Researcher: The target is a DsrE family protein from Bacteroidota, and the binder is a nanobody. The site is a chemical patchwork: helices carrying basic, acidic and small polar side chains, beside loops with exposed aromatic rings. How does one small domain satisfy all of that at once? Here are the sequences, each numbered sequentially along the chain shown.

Target: MNKFLLSIALLIAATSLNAQSEKYKIVFDLNDGDTATHSTVLRQFNNVLKAAPDAELELVCHGKAVNMFVKDKVYFEEKIKELKSKATVSFKVCANSLRRFNIDKSQISDLAEIVPVAILELSAKQKEGWSYIKAGN

Starting nanobody: QVQLVESGGGLVQVGGSLRLSCVVSGSISSDDSMGWYRQAPGKRREMVADIIDDDFNVYAGSVKGRFTISRDNAKKTSYLQMNNVKPEDTGVYYCRLETDKDYWGQGTQVTVSS

Here is the predicted structure of the unmutated complex.
Amino acid sequence: MNKFLLSIALLIAATSLNAQSEKYKIVFDLNDGDTATHSTVLRQFNNVLKAAPDAELELVCHGKAVNMFVKDKVYFEEKIKELKSKATVSFKVCANSLRRFNIDKSQISDLAEIVPVAILELSAKQKEGWSYIKAGN
Amino acid sequence: QVQLVESGGGLVQVGGSLRLSCVVSGSISSDDSMGWYRQAPGKRREMVADIIDDDFNVYAGSVKGRFTISRDNAKKTSYLQMNNVKPEDTGVYYCRLETDKDYWGQGTQVTVSS
Repeated sequence: MNKFLLSIALLIAATSLNAQSEKYKIVFDLNDGDTATHSTVLRQFNNVLKAAPDAELELVCHGKAVNMFVKDKVYFEEKIKELKSKATVSFKVCANSLRRFNIDKSQISDLAEIVPVAILELSAKQKEGWSYIKAGN
Repeated sequence: QVQLVESGGGLVQVGGSLRLSCVVSGSISSDDSMGWYRQAPGKRREMVADIIDDDFNVYAGSVKGRFTISRDNAKKTSYLQMNNVKPEDTGVYYCRLETDKDYWGQGTQVTVSS
């Protein structure tokens, strides 16, 4: 095999490996307390995962969206557990929003992680190369 | 034009049963979500039961074990079977269809009396 054909084969292999290793990493920004909007976001997670099963998804809840993870109000608990069992998904709740609404951290479901400031979490993920999507409609 | 028509609401005694139906006048797909939401006076509309992408049935904790959501795609219909109803189930019940757009019915009143 001449050197030209070997060089082409190496270039094709490199581009194939790079394409196979590319993952979607998407951080979603949600500040809406409407349970219909929460259902929409979870449907969007489904749609992404159908097209890209190895995608990494994070939902950052702030404002009234923190209510999505208040114990006794986790309407979508079973769907969230199902998503976490089949894919790399994470859910974050803003501590500043909890303080604003007088919600104690102990009232938050362990299905979500509490972060100090939602905007800083969103910024940090974007610096790590995650794509930003405004969640909901 | 998609329209949603709810039926089956009305007055029901505590501990009784009702079946709500929602007929869609347009096309539906297995990728569409269908749900039932309710609103009491002065409160926000909240999820009662939802079928996300015809894939996963979700229930509010207050209705789990008492209500059952189902859909019949051939009839373009969703159902909410309400069993063992309680006074707190009183409200206007709205059917939702989410495609690439968000469609709501006009609502049907359910009143639970003791």

Modeller: Every structure here, and every gain, loss or null result, is a computed estimate, not a measurement. In the starting model, CDR2 lies along the target's Arg43, Asn46 and Lys79, CDR3 reaches Ala36 and Thr40, and the framework covers Tyr75 and Phe76. That design is the first baseline, and a mutant replaces it only if it is predicted to bind better.

Researcher: What would you expect S33I + E98D, in CDR1 and CDR3, to do to the strength of binding, if anything?

Modeller: Probably weaken it, by a large margin, so the baseline stays. Ser33 barely meets the target's Arg43, whereas Ile33 packs against Ser39 and Arg43. Glu98 hydrogen-bonds to Thr40; Asp98 keeps that bond and adds a salt bridge to Arg43. Elsewhere, the binder's Asp31 and Arg44 each lose a hydrogen bond. Those losses may contribute, but the contacts don't really explain so large a drop.

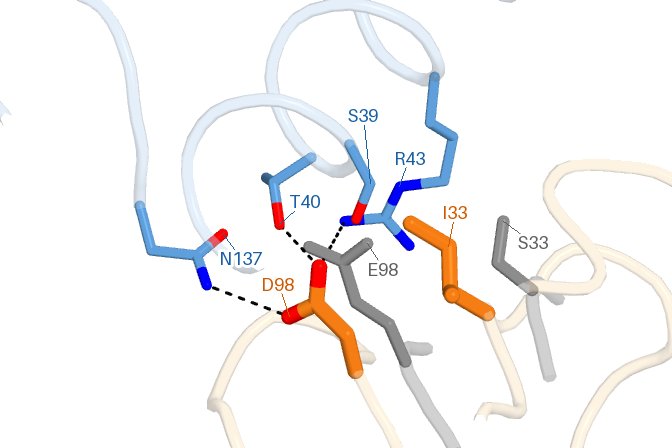
S33I + E98D near the target's Ser39, Thr40, Arg43 and Asn137, with the old side chains gray, the new ones orange and the target's residues blue. The close-ups each come from a single predicted structure, whose polar contacts are dashed; the description keeps to bonds found in a majority of the models.

Researcher: Does D31F + F56Q, in CDR1 and CDR2, make the association less stable?

Modeller: No, the association is predicted to become more stable, and this mutant is the new baseline. That is striking, because Asp31 gives up a salt bridge to the target's Lys50 and a backbone hydrogen bond to Arg43, while Phe31 makes no steady contact. Phe56 packs on Glu78, Lys79 and Glu82; Gln56 only grazes them. A polar side chain may simply sit more comfortably among those charges. Glu98 also gains a salt bridge to Arg43. The two mutations aren't separated, so neither earns the credit alone.

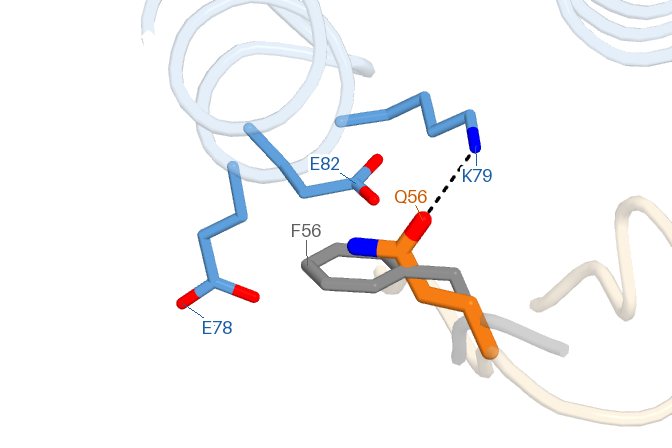
F56Q beside the target's Glu78, Lys79 and Glu82.

Researcher: Is it true, as my colleague thinks, that the Y59W + E98Y mutant, changed in CDR2 and CDR3, binds more poorly than the baseline?

Modeller: Yes, your colleague is probably right, and the predicted loss is large. The baseline doesn't change. Residue 59 has only a marginal contact with the target's Tyr75, as Tyr or as Trp. At 98, Glu hydrogen-bonds to Thr40 and pairs with Arg43, while Tyr98 merely packs on Thr40. Losing the negative charge opposite Arg43 is a likely cause, though Y59W comes along with it.

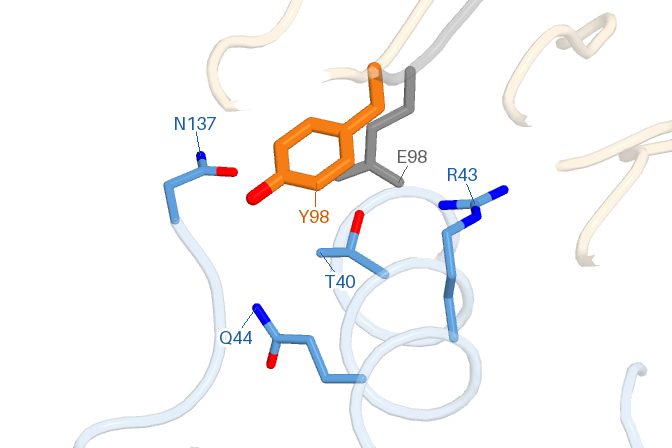
E98Y near the target's Thr40, Arg43, Gln44 and Asn137.

Researcher: Suppose S33T + Q56K were introduced, in CDR1 and CDR2. What would happen to binding?

Modeller: It would probably weaken a great deal, leaving the baseline in place. Thr33 packs on the target's Arg43, which Ser33 hardly reaches. Lys56 keeps just a slight contact with Glu82, where Gln56 also brushes Glu78 and Lys79. Glu98 stops packing on Arg43, although Asp53 gains a salt bridge to Lys79. These shifts are too mixed to explain the size of the loss.

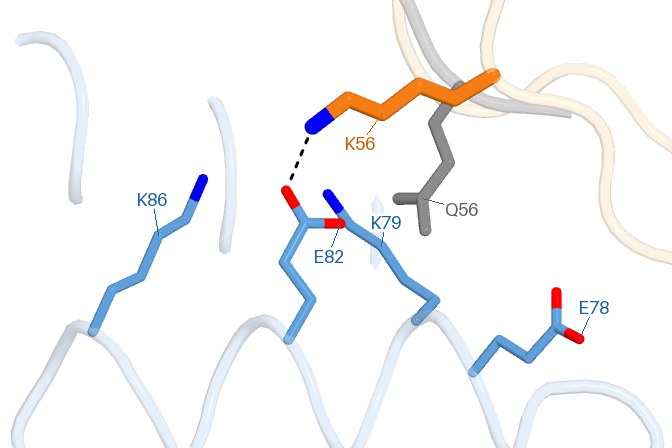
Q56K near the target's Glu78, Lys79, Glu82 and Lys86.

Researcher: What would you expect S33G + D53E, in CDR1 and CDR2, to do to the strength of binding?

Modeller: Probably weaken it, plainly but not drastically; the baseline holds. Glu53 keeps what Asp53 has in this baseline, a hydrogen bond to the target's Asn46 and packing against it. Residue 33 hardly touches Arg43 either way. Gln56 gains a hydrogen bond to Glu82, while the framework's Glu46 no longer packs on Tyr75. Nothing here accounts convincingly for the decline.

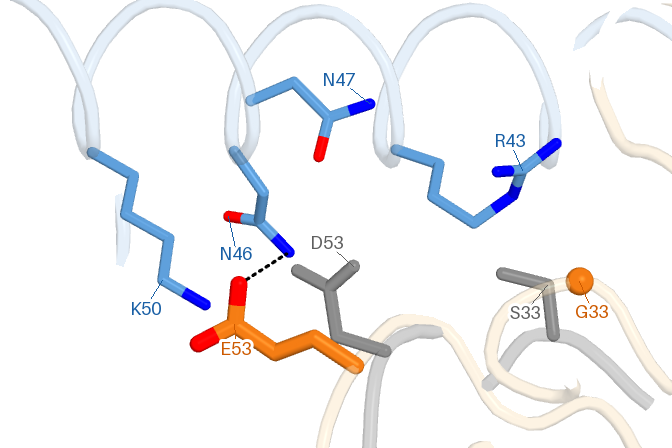
D53E + S33G near the target's Arg43, Asn46, Asn47 and Lys50.

Researcher: Does I52W + R96Y, in CDR2 and CDR3, make the association less stable?

Modeller: Yes, much less stable by prediction, so the baseline stays put. Ile52 packs on the target's Leu42, Arg43, Phe76 and Lys79; Trp52 swaps Phe76 for Asn46 and keeps the rest. At 96, Arg hydrogen-bonds to the backbone of Ala36 and to Thr40, and packs on Ala36. Tyr96 retains only the packing. Those missing hydrogen bonds are the likelier weakness, but this pair can't prove it.

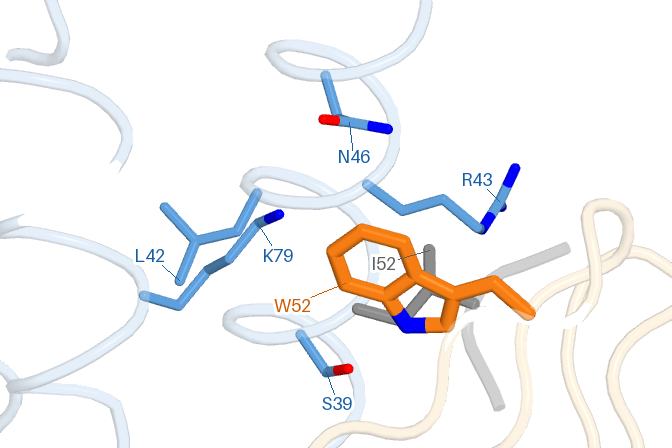
I52W near the target's Ser39, Leu42, Arg43, Asn46 and Lys79, with the old binder laid onto the new pose.

Researcher: My colleague thinks the D32G + I52W mutant, in CDR1 and CDR2, binds more poorly than the baseline. Is that true?

Modeller: No, it is predicted to bind more strongly, and it becomes the new baseline. Asp32 has no steady contact, and Gly32 just brushes the target's Arg43. Trp52 packs on Leu42, Arg43, Asn46 and Lys79, and here also hydrogen-bonds to Ser39. Asp53 now pairs with Arg43 and hydrogen-bonds to Asn47, while Asp54 pairs with Lys50. A broad aromatic side chain that can also hydrogen-bond plausibly suits this mixed surface. Still, D32G may share the credit.

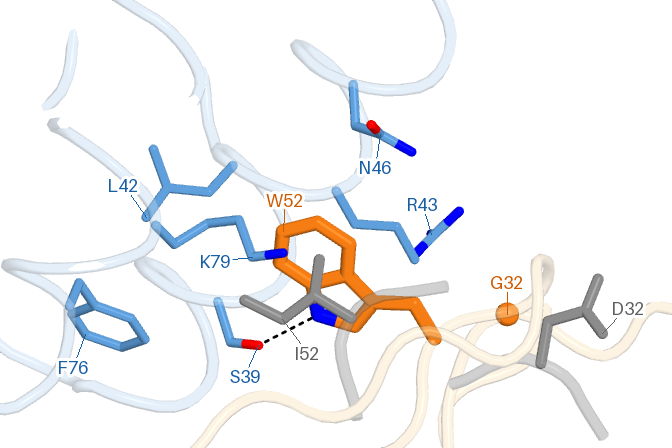
I52W + D32G near the target's Ser39, Leu42, Arg43, Asn46, Phe76 and Lys79.

Researcher: Suppose G32D + W52D were introduced, in CDR1 and CDR2. What would happen to binding?

Modeller: It would likely weaken severely, and the baseline remains. Asp52 makes a salt bridge to the target's Lys79 but gives up all of Trp52's packing and its hydrogen bond to Ser39. Asp53 also loses its contacts with Arg43 and Asn47. One new charge pair probably can't replace that broad surface. Asp32, the starting residue, still only grazes Arg43.

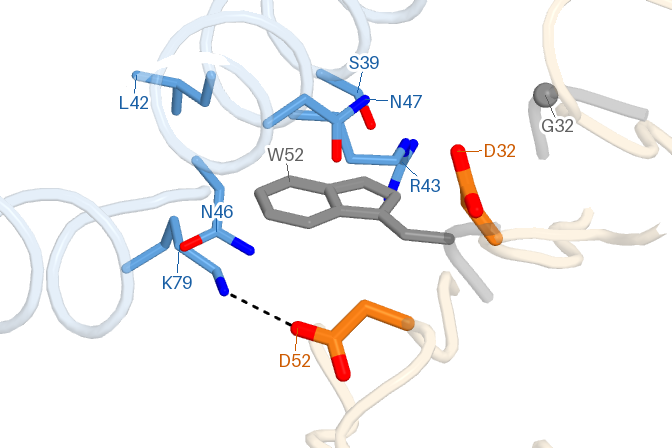
W52D + G32D near the target's Ser39, Leu42, Arg43, Asn46, Asn47 and Lys79.

Researcher: What would D54S + R96K, in CDR2 and CDR3, do to the strength of binding, if anything?

Modeller: Probably weaken it, by a plain margin, so nothing carries forward. Asp54 hydrogen-bonds to the target's Asn46 and pairs with Lys50; Ser54 only brushes Asn46, having no charge to offer Lys50. Lys96 keeps Arg96's positive charge and its packing on Ala36, yet loses the hydrogen bonds to Ala36's backbone and to Thr40. Both sites lose contacts, and their shares can't be told apart.

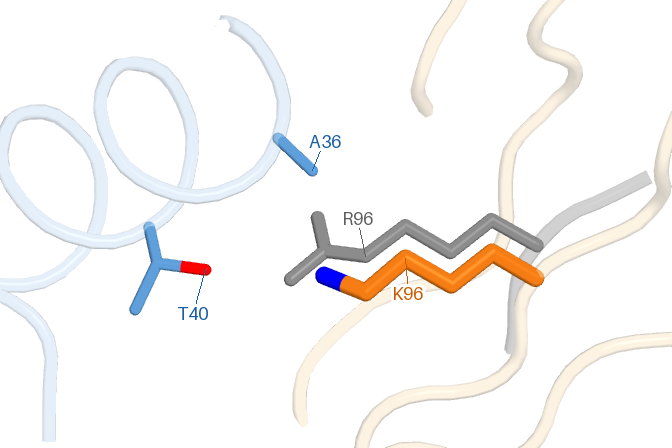
R96K near the target's Ala36 and Thr40.

Researcher: Does D50G + Y59F, both in CDR2, make the association less stable?

Modeller: Yes, far less stable by prediction, and the baseline stands. Asp50 hydrogen-bonds to the target's Ser39; Gly50, with no side chain to do so, makes no steady contact. Trp52 loses its own bond to Ser39 as well, and Asp53 lets go of Arg43 and Asn47. Residue 59 barely meets Tyr75 before or after. The contacts point towards D50G, without isolating it.

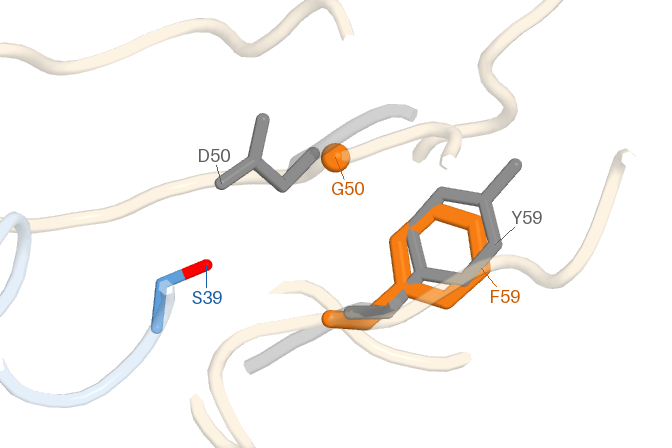
Y59F + D50G near the target's Ser39.

Researcher: Is my colleague right that the G32V + Y59F mutant, changed in CDR1 and CDR2, binds more poorly than the baseline?

Modeller: Yes, probably, with a plain loss, not a drastic one. The baseline is kept. Gly32's faint contact with the target's Arg43 disappears with Val32, and Phe59 hardly touches Tyr75, just like Tyr59. So little changes at the interface that the contacts offer no real explanation.

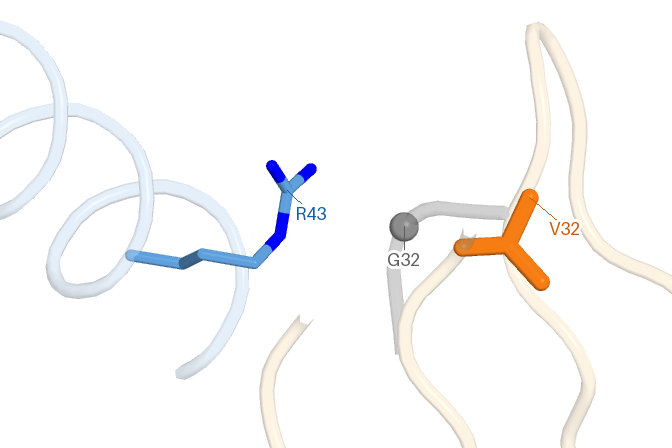
G32V near the target's Arg43.

Researcher: Suppose D53Q + R96F were introduced, in CDR2 and CDR3. How would binding respond?

Modeller: It would probably weaken sharply, so the baseline stays. Asp53 pairs with the target's Arg43 and hydrogen-bonds to Asn47; Arg96 holds Ala36 and Thr40. For the mutant, the model doesn't settle on a reliable binding position, so its new contacts can't be read. Both mutations remove a charge, which may be part of the problem.

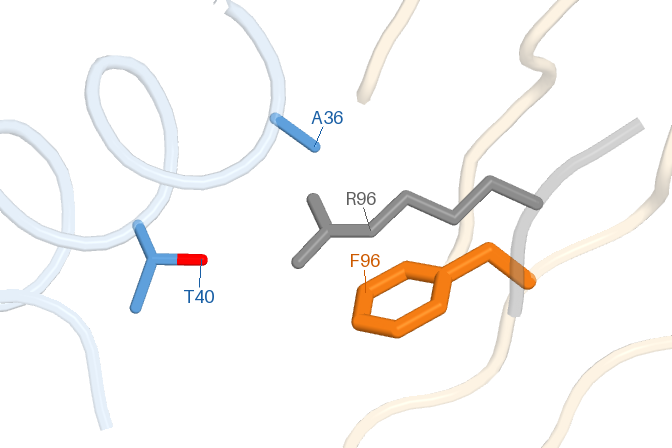
R96F near the target's Ala36 and Thr40.

Researcher: And S33R + D53S, in CDR1 and CDR2: what would you expect it to do to the strength of binding?

Modeller: Probably weaken it badly; the baseline is unchanged. Once more the predicted placement is too uncertain to interpret contact by contact. What is at stake is clear, though: Asp53's salt bridge to the target's Arg43 and its hydrogen bond to Asn47. Swapping a negative charge for neutral Ser while adding a positive Arg33 probably makes this basic patch harder to satisfy.

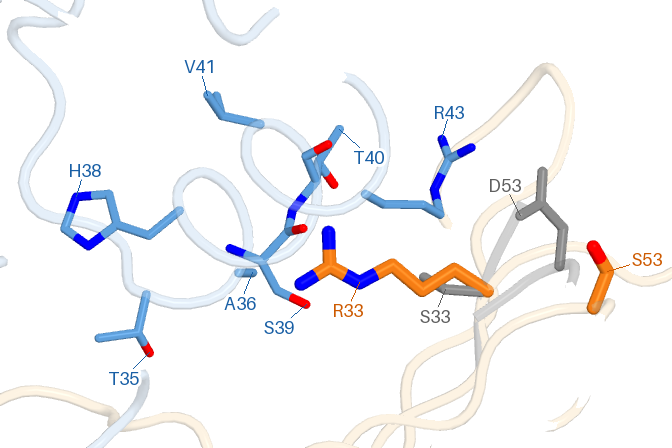
D53S + S33R near the target's Thr35, Ala36, His38, Ser39, Thr40, Val41 and Arg43, with the mutant laid onto the earlier design's pose.

Researcher: Does D53G + D54F, both in CDR2, make the association less stable?

Modeller: Yes, much less stable by prediction, and the baseline persists. Asp53 and Asp54 pair with the target's Arg43 and Lys50 and hydrogen-bond to Asn47 and Asn46. Gly53 only brushes Arg43, and Phe54 finds no steady partner. Two negative charges facing two positive ones are gone, a likely reason for the loss, though not one that ranks the two positions.

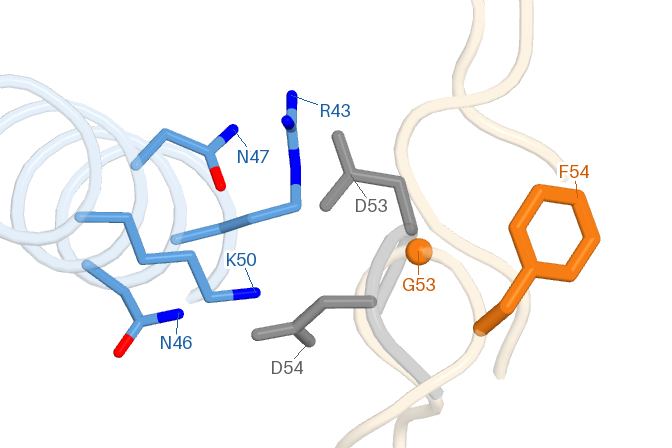
D53G + D54F near the target's Arg43, Asn46, Asn47 and Lys50.

Researcher: Would the W52L + E98V mutant, changed in CDR2 and CDR3, bind more poorly than the baseline, as my colleague thinks?

Modeller: Yes, your colleague is probably right, and by a large margin. The baseline stays. Leu52 packs only on the target's Lys79, losing Trp52's reach across Leu42, Arg43 and Asn46 and its bond to Ser39. Val98 packs on Arg43 but can neither pair with it nor hydrogen-bond to Thr40. Smaller, purely nonpolar side chains seem a poor exchange here, though the two effects remain tangled.

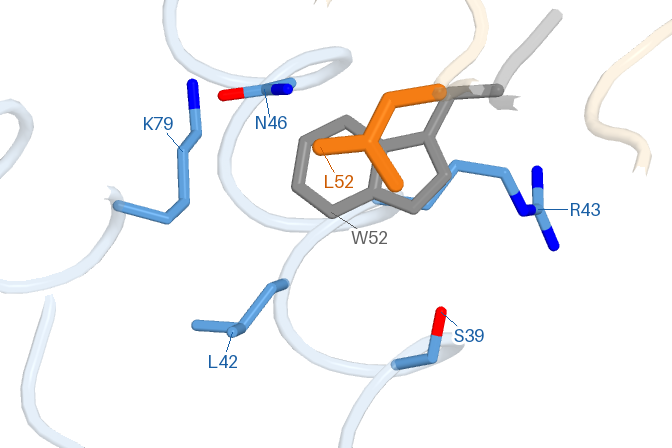
W52L near the target's Ser39, Leu42, Arg43, Asn46 and Lys79.

Researcher: Suppose G32L + W52A were introduced, in CDR1 and CDR2. What would happen to binding?

Modeller: It would probably weaken greatly, so the baseline carries on. No dependable pose emerges, leaving the new contacts unknown. Ala52 is far too small to cover what Trp52 covers on the target, a plausible cause. What Leu32 contributes is unclear.

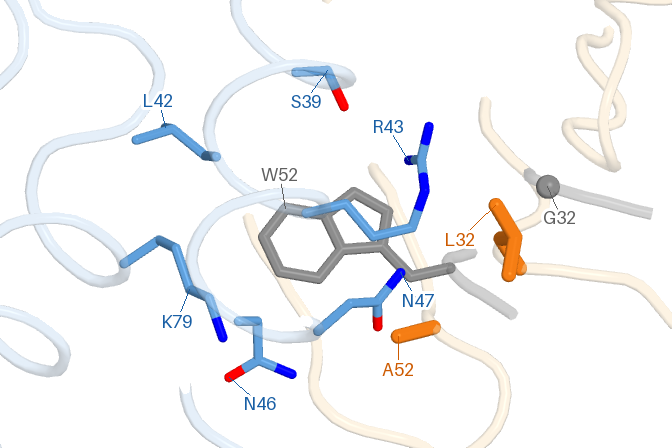
W52A + G32L near the target's Ser39, Leu42, Arg43, Asn46, Asn47 and Lys79.

Researcher: What would D54G + Q56F, both in CDR2, do to the strength of binding?

Modeller: Probably weaken it, plainly; the baseline is retained. Gly54 drops Asp54's salt bridge to the target's Lys50 and hydrogen bond to Asn46. Gln56 in this baseline hydrogen-bonds to Asn46 and Lys79, while Phe56, the starting residue, barely touches Lys79. Lost polar contacts at both positions fit the decline.

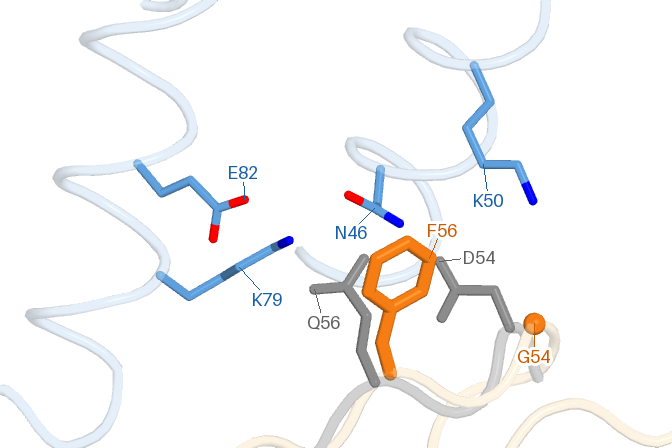
Q56F + D54G near the target's Asn46, Lys50, Lys79 and Glu82.

Researcher: Does W52I + V58M, both in CDR2, make the association less stable?

Modeller: Yes, far less stable by prediction, so the baseline survives. Ile52, the starting residue, packs on the target's Arg43 and Lys79 only. Met58 gains packing on Ser39, Leu42, Phe76 and Lys79, where Val58 has slight contact. Meanwhile Asp53 switches its salt bridge from Arg43 to Lys50 and loses Asn47. Met58's added packing evidently doesn't compensate for the rest.

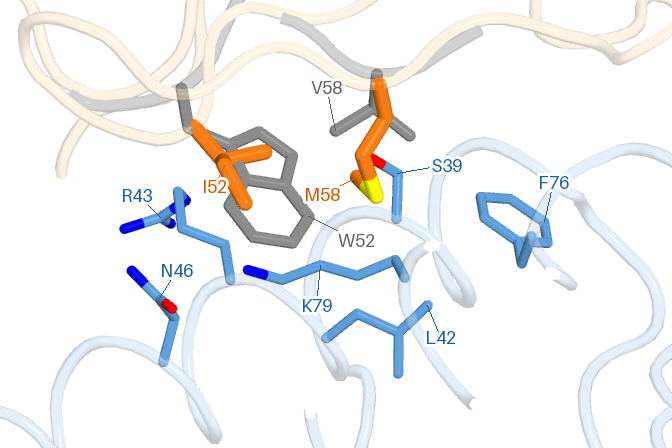
W52I + V58M near the target's Ser39, Leu42, Arg43, Asn46, Phe76 and Lys79.

Researcher: Which design is best overall, then?

Modeller: The starting nanobody with D31F + F56Q + D32G + I52W. It is predicted to bind better than the start, with a confidently modelled interface.

Final nanobody: QVQLVESGGGLVQVGGSLRLSCVVSGSISSFGSMGWYRQAPGKRREMVADIWDDDQNVYAGSVKGRFTISRDNAKKTSYLQMNNVKPEDTGVYYCRLETDKDYWGQGTQVTVSS

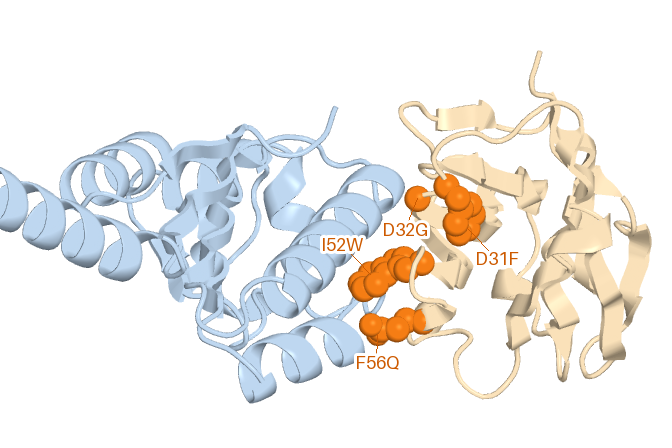
The whole final complex, with the target pale blue, the binder pale orange and the side chains that differ from the start as orange spheres.

Researcher: So what does this target want from a binder?

Modeller: The predictions favor acids facing the basic helix: Asp53 and Glu98 for Arg43, Asp54 for Lys50. Neutral replacements at these positions all accompany losses. Even the Asp53-to-Glu and Glu98-to-Asp swaps do, so charge alone may not be enough. Asp50 is worth keeping for Ser39, though only Gly is tried there.

At 52, they favor a broad aromatic that can also hydrogen-bond: Trp beats Ile when paired with D32G, and Asp, Leu, Ala and Ile all lose in its place. At 96, keep Arg for Ala36 and Thr40; Tyr, Lys and Phe each come with a loss. At 56, neutral, polar Gln looks better than Phe or Lys. Since every mutation is tested in a pair, these remain leanings, not proofs.

Leave Ser33 and Gly32 alone as well, even though the contacts don't say why their replacements fail. The framework's Tyr37 and Trp104 on Ala36, Glu46 and Ala60 on Tyr75, Met47 on Thr35 and Phe76, and Lys64 on Glu78 complete the interface, and none of them is varied. Above all, avoid trading the acids for neutral side chains, or shrinking Trp52.